Nanobody binder designs against a transcriptional regulator

The target was a transcriptional regulator, or possibly one domain of it. The site was a helical surface where leucines and small residues lay among charged side chains.

Target sequence: METTREKLIRATFDEVFSHGYQGASLADILAKAGVHKGSMYHFFANKKEMALAAIEETILKKNLEKYSYVETYTSGLLEAFYTQLKDTSVRDFKRGCPIANVVQEMSNIDEEFNTLMKSIYGAFRANIKAIFDKAIEVGEMKPCDTTKLALFTTSTIEGAILAAKASGNAQDYSDVIEELIAHIEGKR

The binder was a nanobody (VHH) of 119 residues.

Starting sequence: QLQLVESGGGLVQPGGSLRLSCEASGFTVRSYYMYWYRQAPGKQRELVAFITLRDGTYYADSVKGRFTISRDNAKNTVYLQMNSLRPEDTAIYYCAKLDFEGSDATFYWGKGTPVTVSS

This is the structural model for those sequences.
């Protein structure tokens, strides 16, 4: 059973992902959540605090679910990662990447969004770095600068999503991911 | 000098409770994502809980409803309240900080505190 707070978080994230923070009206969020404004104020002082919470909680939960497998693998880790990257069935290319969308809209104009998005990108990069560090530990990959490789990898994934969003062609994402995989394979 | 020191572990009977503490120095816990992980003998380290910058909390399914993560900014300390403990909760519990300053995003780990749940 979804709580009132969970309904607000879900509706807020969906509206922000679809319309941007500035384009997501409080009225539309409340209607989607099925929650009265008075009930919202029990949990959040305003739309901004609700949006910051929704973005943080939703993205960090998804990243946890997406990358939690890393510590359980003793072999086939890079193959598992590549399979995950290639799976376009779970991606909404029309809306793009919720992280990149918020960074581009808000990070240069609001200090709280700036701080939040630094933290979220940091968590994303750390999760990707952990994959490469584990791959080296278990012998799937030669020692290398995993900090730089994680930065390159996360940037390339974001660029691939943006390319597909801009073109309307999911194949652009897949083509970029093929090149990314070839690059990582050269580190083996 | 950045430091994470866990404490509060020990031997407890099934159904019992423990409160773990992670005292931080060299940084402010309020400014970072803070995590509890555990590692049982012969097993891989697994996430137990974490707390976000806006005090959102997340728990592994195996501990949801039994464990509570919190922080006390005045004491610069993160807690893990563990209730209804089971033998499968036996592990070394680690506090961790996600460092995302500069260009190097990485996890920093505490030394760990052992928890044993047995009759």
């Amino acid at each position: 059973m979804e709580t009132t707070r969970e309904k607000l978080i879900r509706a807020t994230f969906d509206e922000v992902f679809s319309h941007g923070y500035q384009g997501a009206s409080l009225a539309d969020i409340l209607a989607k959540a099925g929650v009265h404004k008075g009930s919202m104020y029990h949990f959040f002082a305003n739309k901004k605090e609700m949006a910051l919470a929704a973005i943080e909680e939703t993205i960090l939960k998804k990243n946890l679910e997406k990358y939690s497998y890393v510590e359980t693998y003793t072999s086939g880790l890079l193959e598992a990662f590549y399979t995950q990257l290639k799976d376009t069935s779970v991606r909404d290319f029309k809306r793009g990447c919720p992280i990149a969308n918020v960074v581009q809209e808000m990070s240069n104009i609001d200090e709280e969004f700036n701080t939040l998005m630094k933290s979220i990108y940091g968590a994303f990069r750390a999760n990707i770095k952990a994959i490469f560090d584990k791959a080296i530990e278990v012998g799937e990959m030669k020692p290398c600068d995993t900090t730089k490789l994680a930065l390159f990898t996360t940037s390339t994934i974001e660029g691939a999503i943006l390319a597909a969003k801009a073109s309307g062609n999911a194949q652009d994402y897949s083509d970029v991911i093929e090149e990314l995989i070839a690059h990582i394979e050269g580190k083996r | 000098q950045l430091q994470l020191v866990e404490s509060g572990g020990g031997l407890v009977q099934p159904g019992g409770s423990l409160r773990l503490s992670c005292e931080a120095s060299g940084f402010t816990v309020r400014s970072y994502y803070m995590y509890w992980y555990r590692q049982a003998p012969g097993k891989q380290r697994e996430l137990v809980a974490f707390i976000t910058l806006r005090d959102g909390t997340y728990y592994a399914d195996s501990v949801k409803g039994r464990f509570t993560i919190s922080r006390d900014n005045a004491k610069n300390t993160v807690y893990l309240q563990m209730n209804s403990l089971r033998p499968e909760d036996t592990a070394i519990y680690y506090c961790a900080k996600l460092d995302f300053e500069g260009s190097d995003a990485t996890f920093y780990w505490g030394k760990g505190t052992p928890v044993t749940v047995s009759s």

Every structure and binding effect described here was computed rather than measured. Residues are numbered sequentially along each chain, not by an antibody scheme. Each design was made from, and compared with, the best so far, called the incumbent.

At the start, binder Y33 in CDR1 and T52 in CDR2 hydrogen-bonded to target E56, as did the backbone of binder R54. Binder F50 lay against target L60 and L64, while CDR3 covered the stretch from target S119 to A126.

For R54Y in CDR2 with A105V in CDR3, the predicted outcome was a gain of affinity. The arginine had formed salt bridges with target E49 and E112 and touched L52. The tyrosine gave up those bridges, kept the backbone bond, and lay against target L52, A53, E56 and L116, a largely nonpolar patch that plausibly suited a ring. The valine retained alanine's contacts with target R125 and A126 but not G122. The pose shifted, bringing binder L53 onto target T115 and L116. Neither change could be credited alone, and both were carried forward.

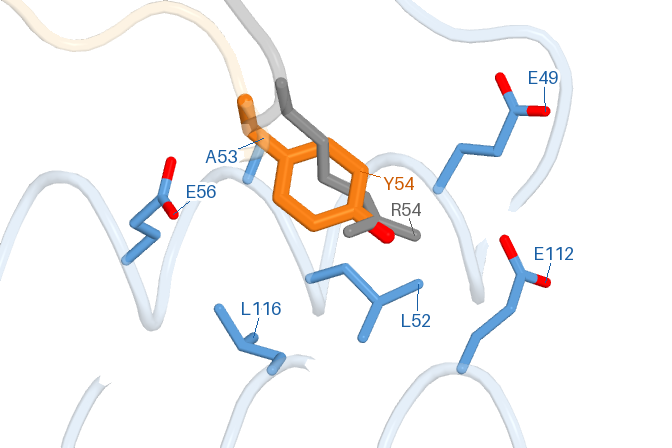
R54Y near target E49, L52, E56, E112 and L116, with the old side chain gray, the new one orange and target residues blue. Here and below, any dashes link polar atoms that lie close in one sampled model; the discussion ignores those that don't recur across predictions.

Introducing Y33W and the reversion Y54R lowered the predicted affinity. The tryptophan still hydrogen-bonded to target E56 and also reached I120. The arginine recovered the salt bridge to target E49 but lacked tyrosine's contacts with L52 and L116. That lost packing, or the extra bulk at binder position 33, may have been responsible.

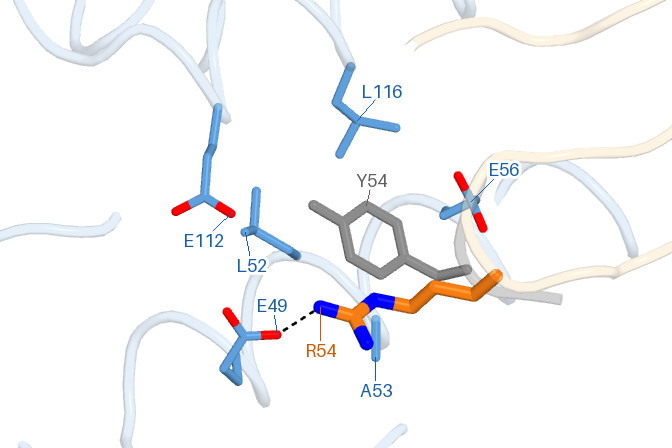
Y54R among target E49, L52, A53, E56 and L116.

All told, the variant with Y33F and the CDR3 change L98R was predicted to bind far more weakly. It could not be placed reliably on the target, so its contacts were unknown. Phenylalanine lacks the hydroxyl that presumably bonded to target E56, and arginine put a charge where leucine had met target A123 and A126. Either could have hurt.

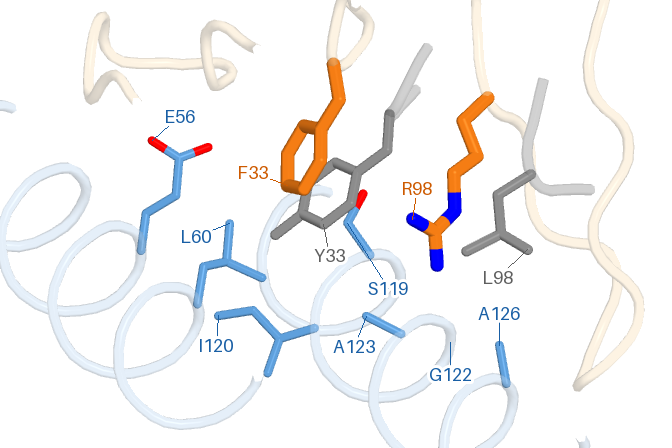
Y33F and L98R with target E56, S119, A123 and A126.

For Y33L with Y58R in CDR2, the computed outcome was a large loss of affinity. No dependable pose emerged. Leucine could not supply a side-chain hydrogen bond to target E56, and arginine was probably a poorer partner than tyrosine for the nonpolar target L64.

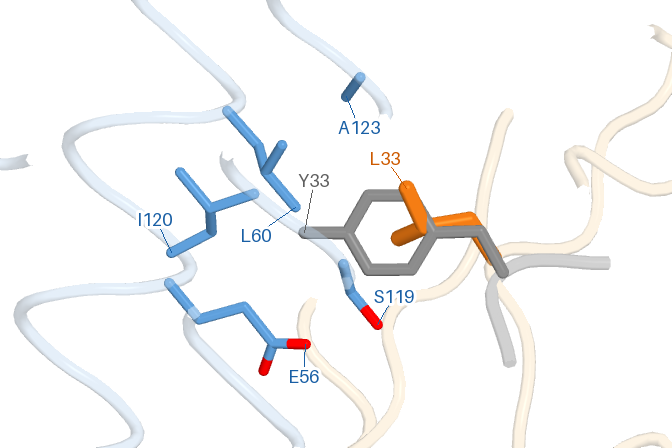
Y33L beside target E56, L60, S119 and A123.

Introducing L53H in CDR2 and S103W in CDR3 sharply lowered the modelled affinity. The leucine had rested against target T115, L116 and S119, whereas the serine only grazed target R125 and T147. The binding mode became uncertain, perhaps because polar histidine fitted the leucine's place badly or because tryptophan crowded the loop.

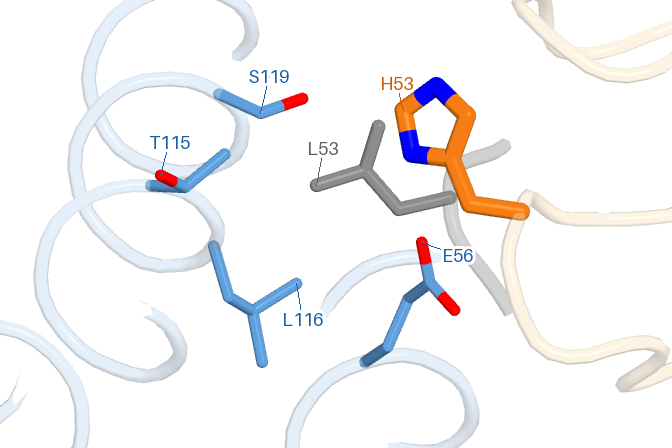
L53H with target E56, T115, L116 and S119.

The Y54T variant was expected to bind more weakly than the incumbent. Threonine kept the contacts with target L52, A53 and E56 and even added a hydrogen bond to E56, but it no longer reached L116. This single change suggested that the ring's reach across the nonpolar patch was worth more than another polar bond.

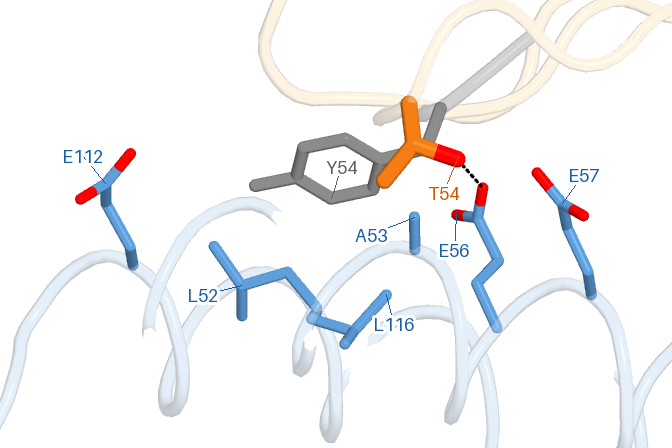
Y54T against target L52, A53, E56 and L116.

For E101G with V105G, both in CDR3, the prediction was a gain of affinity. The glutamate had only brushed target K118, and its replacement made no lasting contact. Glycine at position 105 gave up valine's packing against target R125 and A126 and just skimmed T147, while binder D104 gained a backbone hydrogen bond to target T147. The glycines may have let the loop settle into a more comfortable shape. This design became the incumbent.

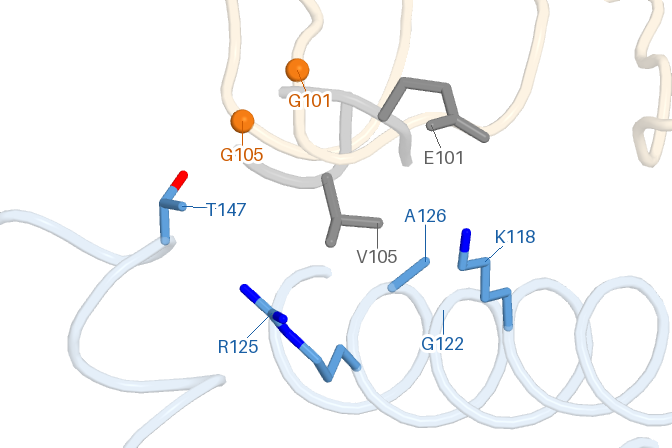
V105G and E101G near target K118, R125, A126 and T147.

Introducing F100V and G105V into CDR3 reduced the computed affinity. Binder F100 had lain against target G122 and R125, and the valine there met K118 and G122 instead. Binder V105 regained its contacts with target R125 and A126. The contacts did not clearly explain the loss, and the incumbent stayed.

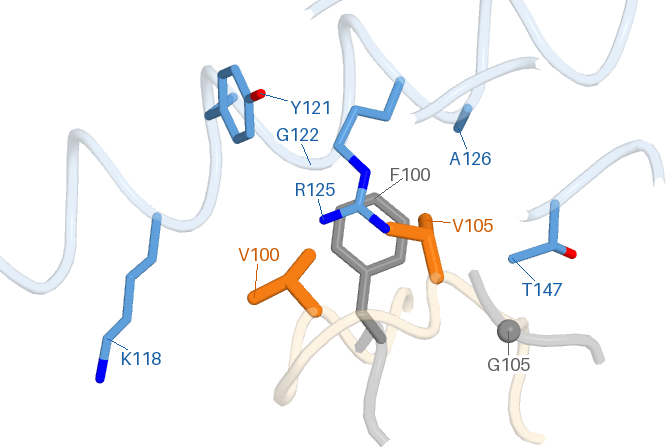
F100V and G105V with target K118, G122, R125 and A126.

All told, the variant with G101E and G105A, which restored both starting residues, was predicted to bind far more weakly. The glutamate found no stable partner, and the alanine scarcely reached target A126 and K129. Binder D104 lost its bond to target T147, and binder Y33 and L98 lost contact with target A123 and G122, respectively. Since the new side chains touched so little, an effect on loop shape seemed likely.

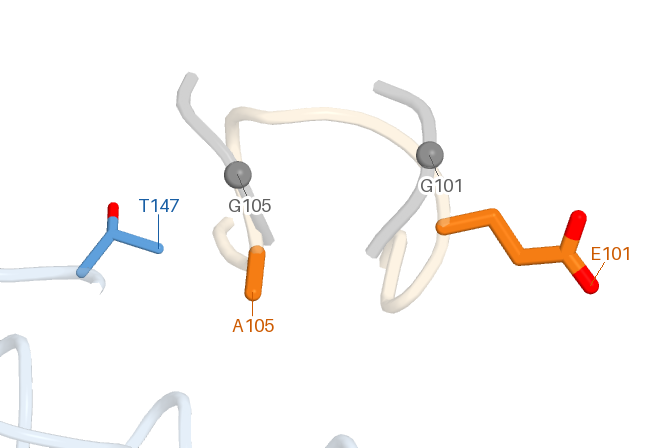
G105A and G101E shown with target T147.

For Y33F with L53F, the predicted outcome was a steep loss of affinity. There was no trustworthy pose to inspect. Position 33 again lost the hydroxyl available to target E56, while a rigid ring replaced the leucine that had fitted against target T115 and L116. The two effects could not be separated.

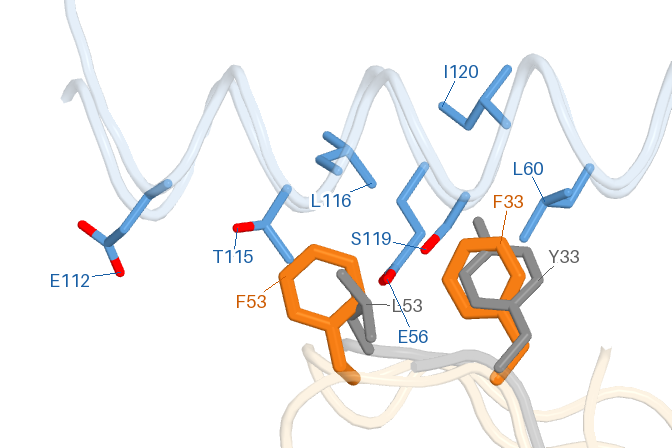
Y33F and L53F among target E56, T115, L116 and S119.

Introducing Y54I alone greatly lowered the predicted affinity. The tyrosine had spanned target L52, A53, E56 and L116, and with isoleucine the binder had no well-defined placement. Hydrophobicity was evidently not enough. Like threonine, isoleucine branches close to the backbone and is shorter than tyrosine, so the position probably needed a long, flat side chain.

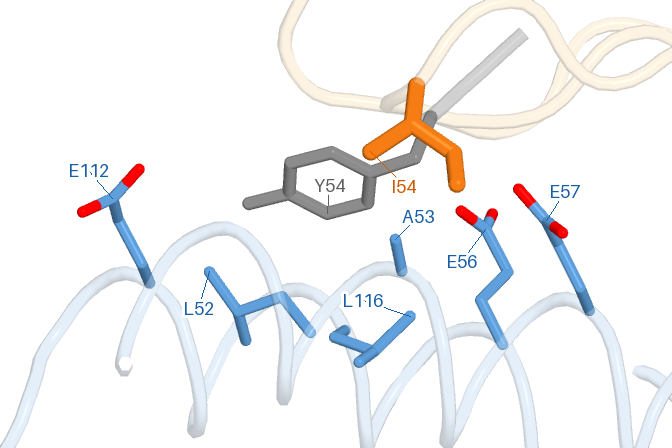
Y54I near target L52, A53, E56 and L116.

The variant with D104S and F107V, both in CDR3, was modelled as binding far more weakly. Binder D104 had been linked to target T147 by a backbone hydrogen bond, and binder F107 had no persistent target contact. The new pose was unreliable, and the old contacts explained little. One or both residues may have supported the loop's own conformation.

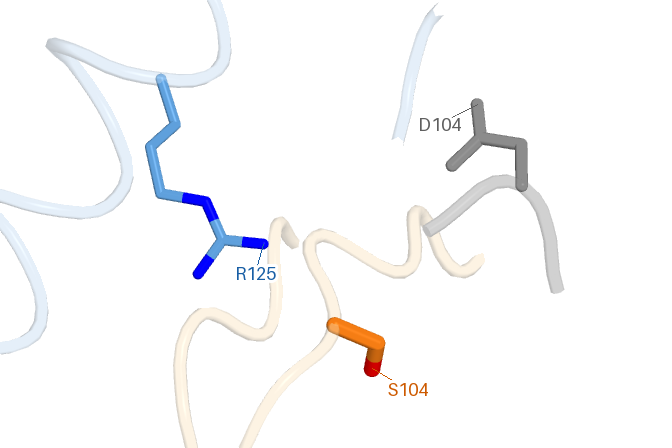
D104S near target R125, with the variant laid onto the earlier design's pose.

For F100V on its own, the computed outcome was a gain of affinity. Valine touched target G122 and R125 just as phenylalanine had, and the bond from binder D104 to target T147 disappeared, so the contacts did not account for the gain. A compact side chain may simply have sat more easily against the helix. The change was carried forward. This design differed from the earlier F100V and G105V pair only at position 105, which pointed to the valine there as the liability.

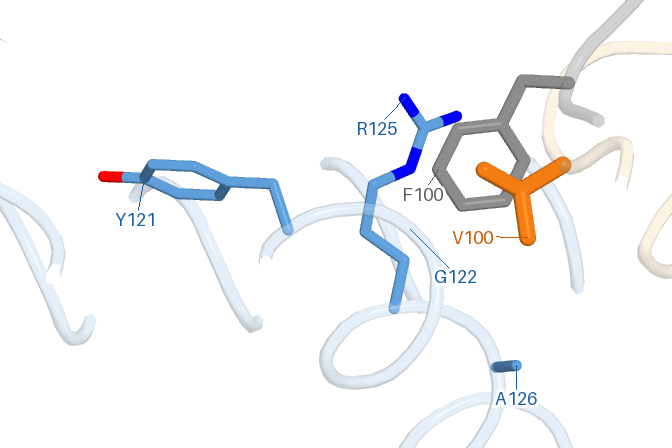
F100V beside target Y121, G122, R125 and A126.

Introducing L53H and G105Q into the new incumbent cut its predicted affinity severely. No convincing complex was obtained. Histidine may again have spoiled the leucine's packing against target T115 and L116. Glutamine also added bulk and removed backbone freedom where glycine had only skirted target K129 and T147.

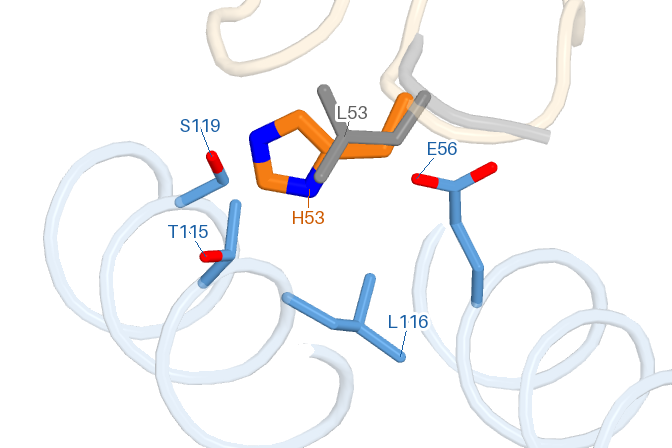
L53H near target E56, T115, L116 and S119, with the variant laid onto the earlier design's pose.

Overall, the variant with Y32S in CDR1 and Y58W in CDR2 was expected to bind far more weakly. Serine lost the tyrosine's faint contact with target S119, while tryptophan stayed on target L64. The pose shifted, and binder T57 gained a backbone hydrogen bond to target K61, but binder L53 came away from target T115 and L116. The new contacts apparently did not repay those lost.

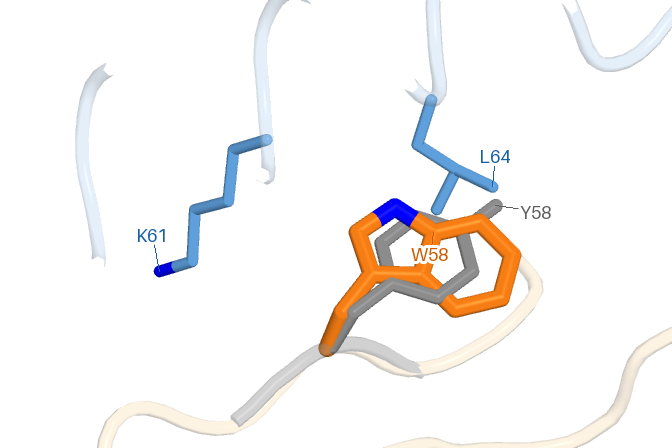
Y58W with target K61 and L64, the old binder laid onto the new pose.

For L53F with Y58S, the prediction was a large loss of affinity. The binder's position could not be established. Phenylalanine may have been too bulky for the space by target T115 and L116, and serine was probably too small to cover target L64 as tyrosine had.

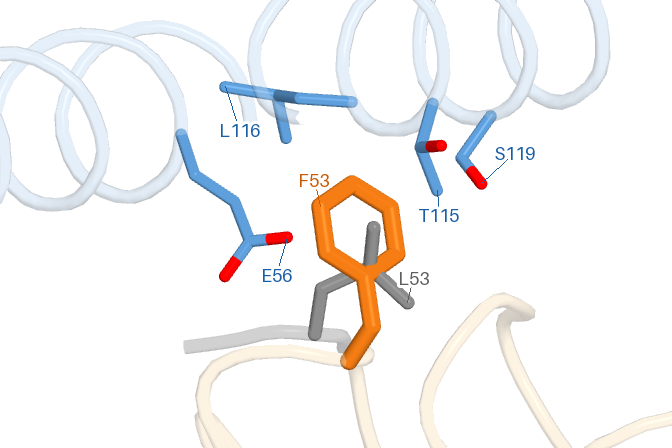
L53F near target E56, T115, L116 and S119, with the variant laid onto the earlier design's pose.

The best design was the one reached by making F100V alone. Relative to the start it carried R54Y, F100V, E101G and A105G, and it was predicted to bind far better, with a confidently modelled interface.

Final sequence: QLQLVESGGGLVQPGGSLRLSCEASGFTVRSYYMYWYRQAPGKQRELVAFITLYDGTYYADSVKGRFTISRDNAKNTVYLQMNSLRPEDTAIYYCAKLDVGGSDGTFYWGKGTPVTVSS

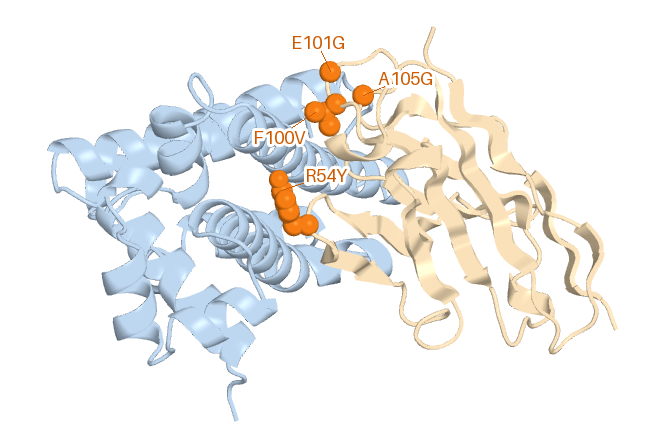
The whole final complex, with the target pale blue, the binder pale orange and side chains that differ from the start as orange spheres.

The predictions favored a binder that surrounded target E56 with hydrogen bonds, from binder Y33 and T52 and the backbone at positions 53 and 54. Around these they favored well-fitted nonpolar packing: binder Y54 across target L52, A53 and L116, binder L53 on target T115 and L116, binder F50 on target L60, and binder Y58 on target L64. In CDR3 they favored aliphatic side chains at 98 and 100, over target G122 and its neighbors, together with glycines at 101 and 105.

The clearest things to avoid were threonine or isoleucine at binder position 54 and valine in place of G105. Every design that replaced binder Y33, L53, Y58 or L98 also lost predicted affinity, as did the one replacing D104 and F107, although those changes always came in pairs. Extra hydrogen bonds and salt bridges were no guarantee of a predicted gain, and designs that gave up packing against target L116 fared worse.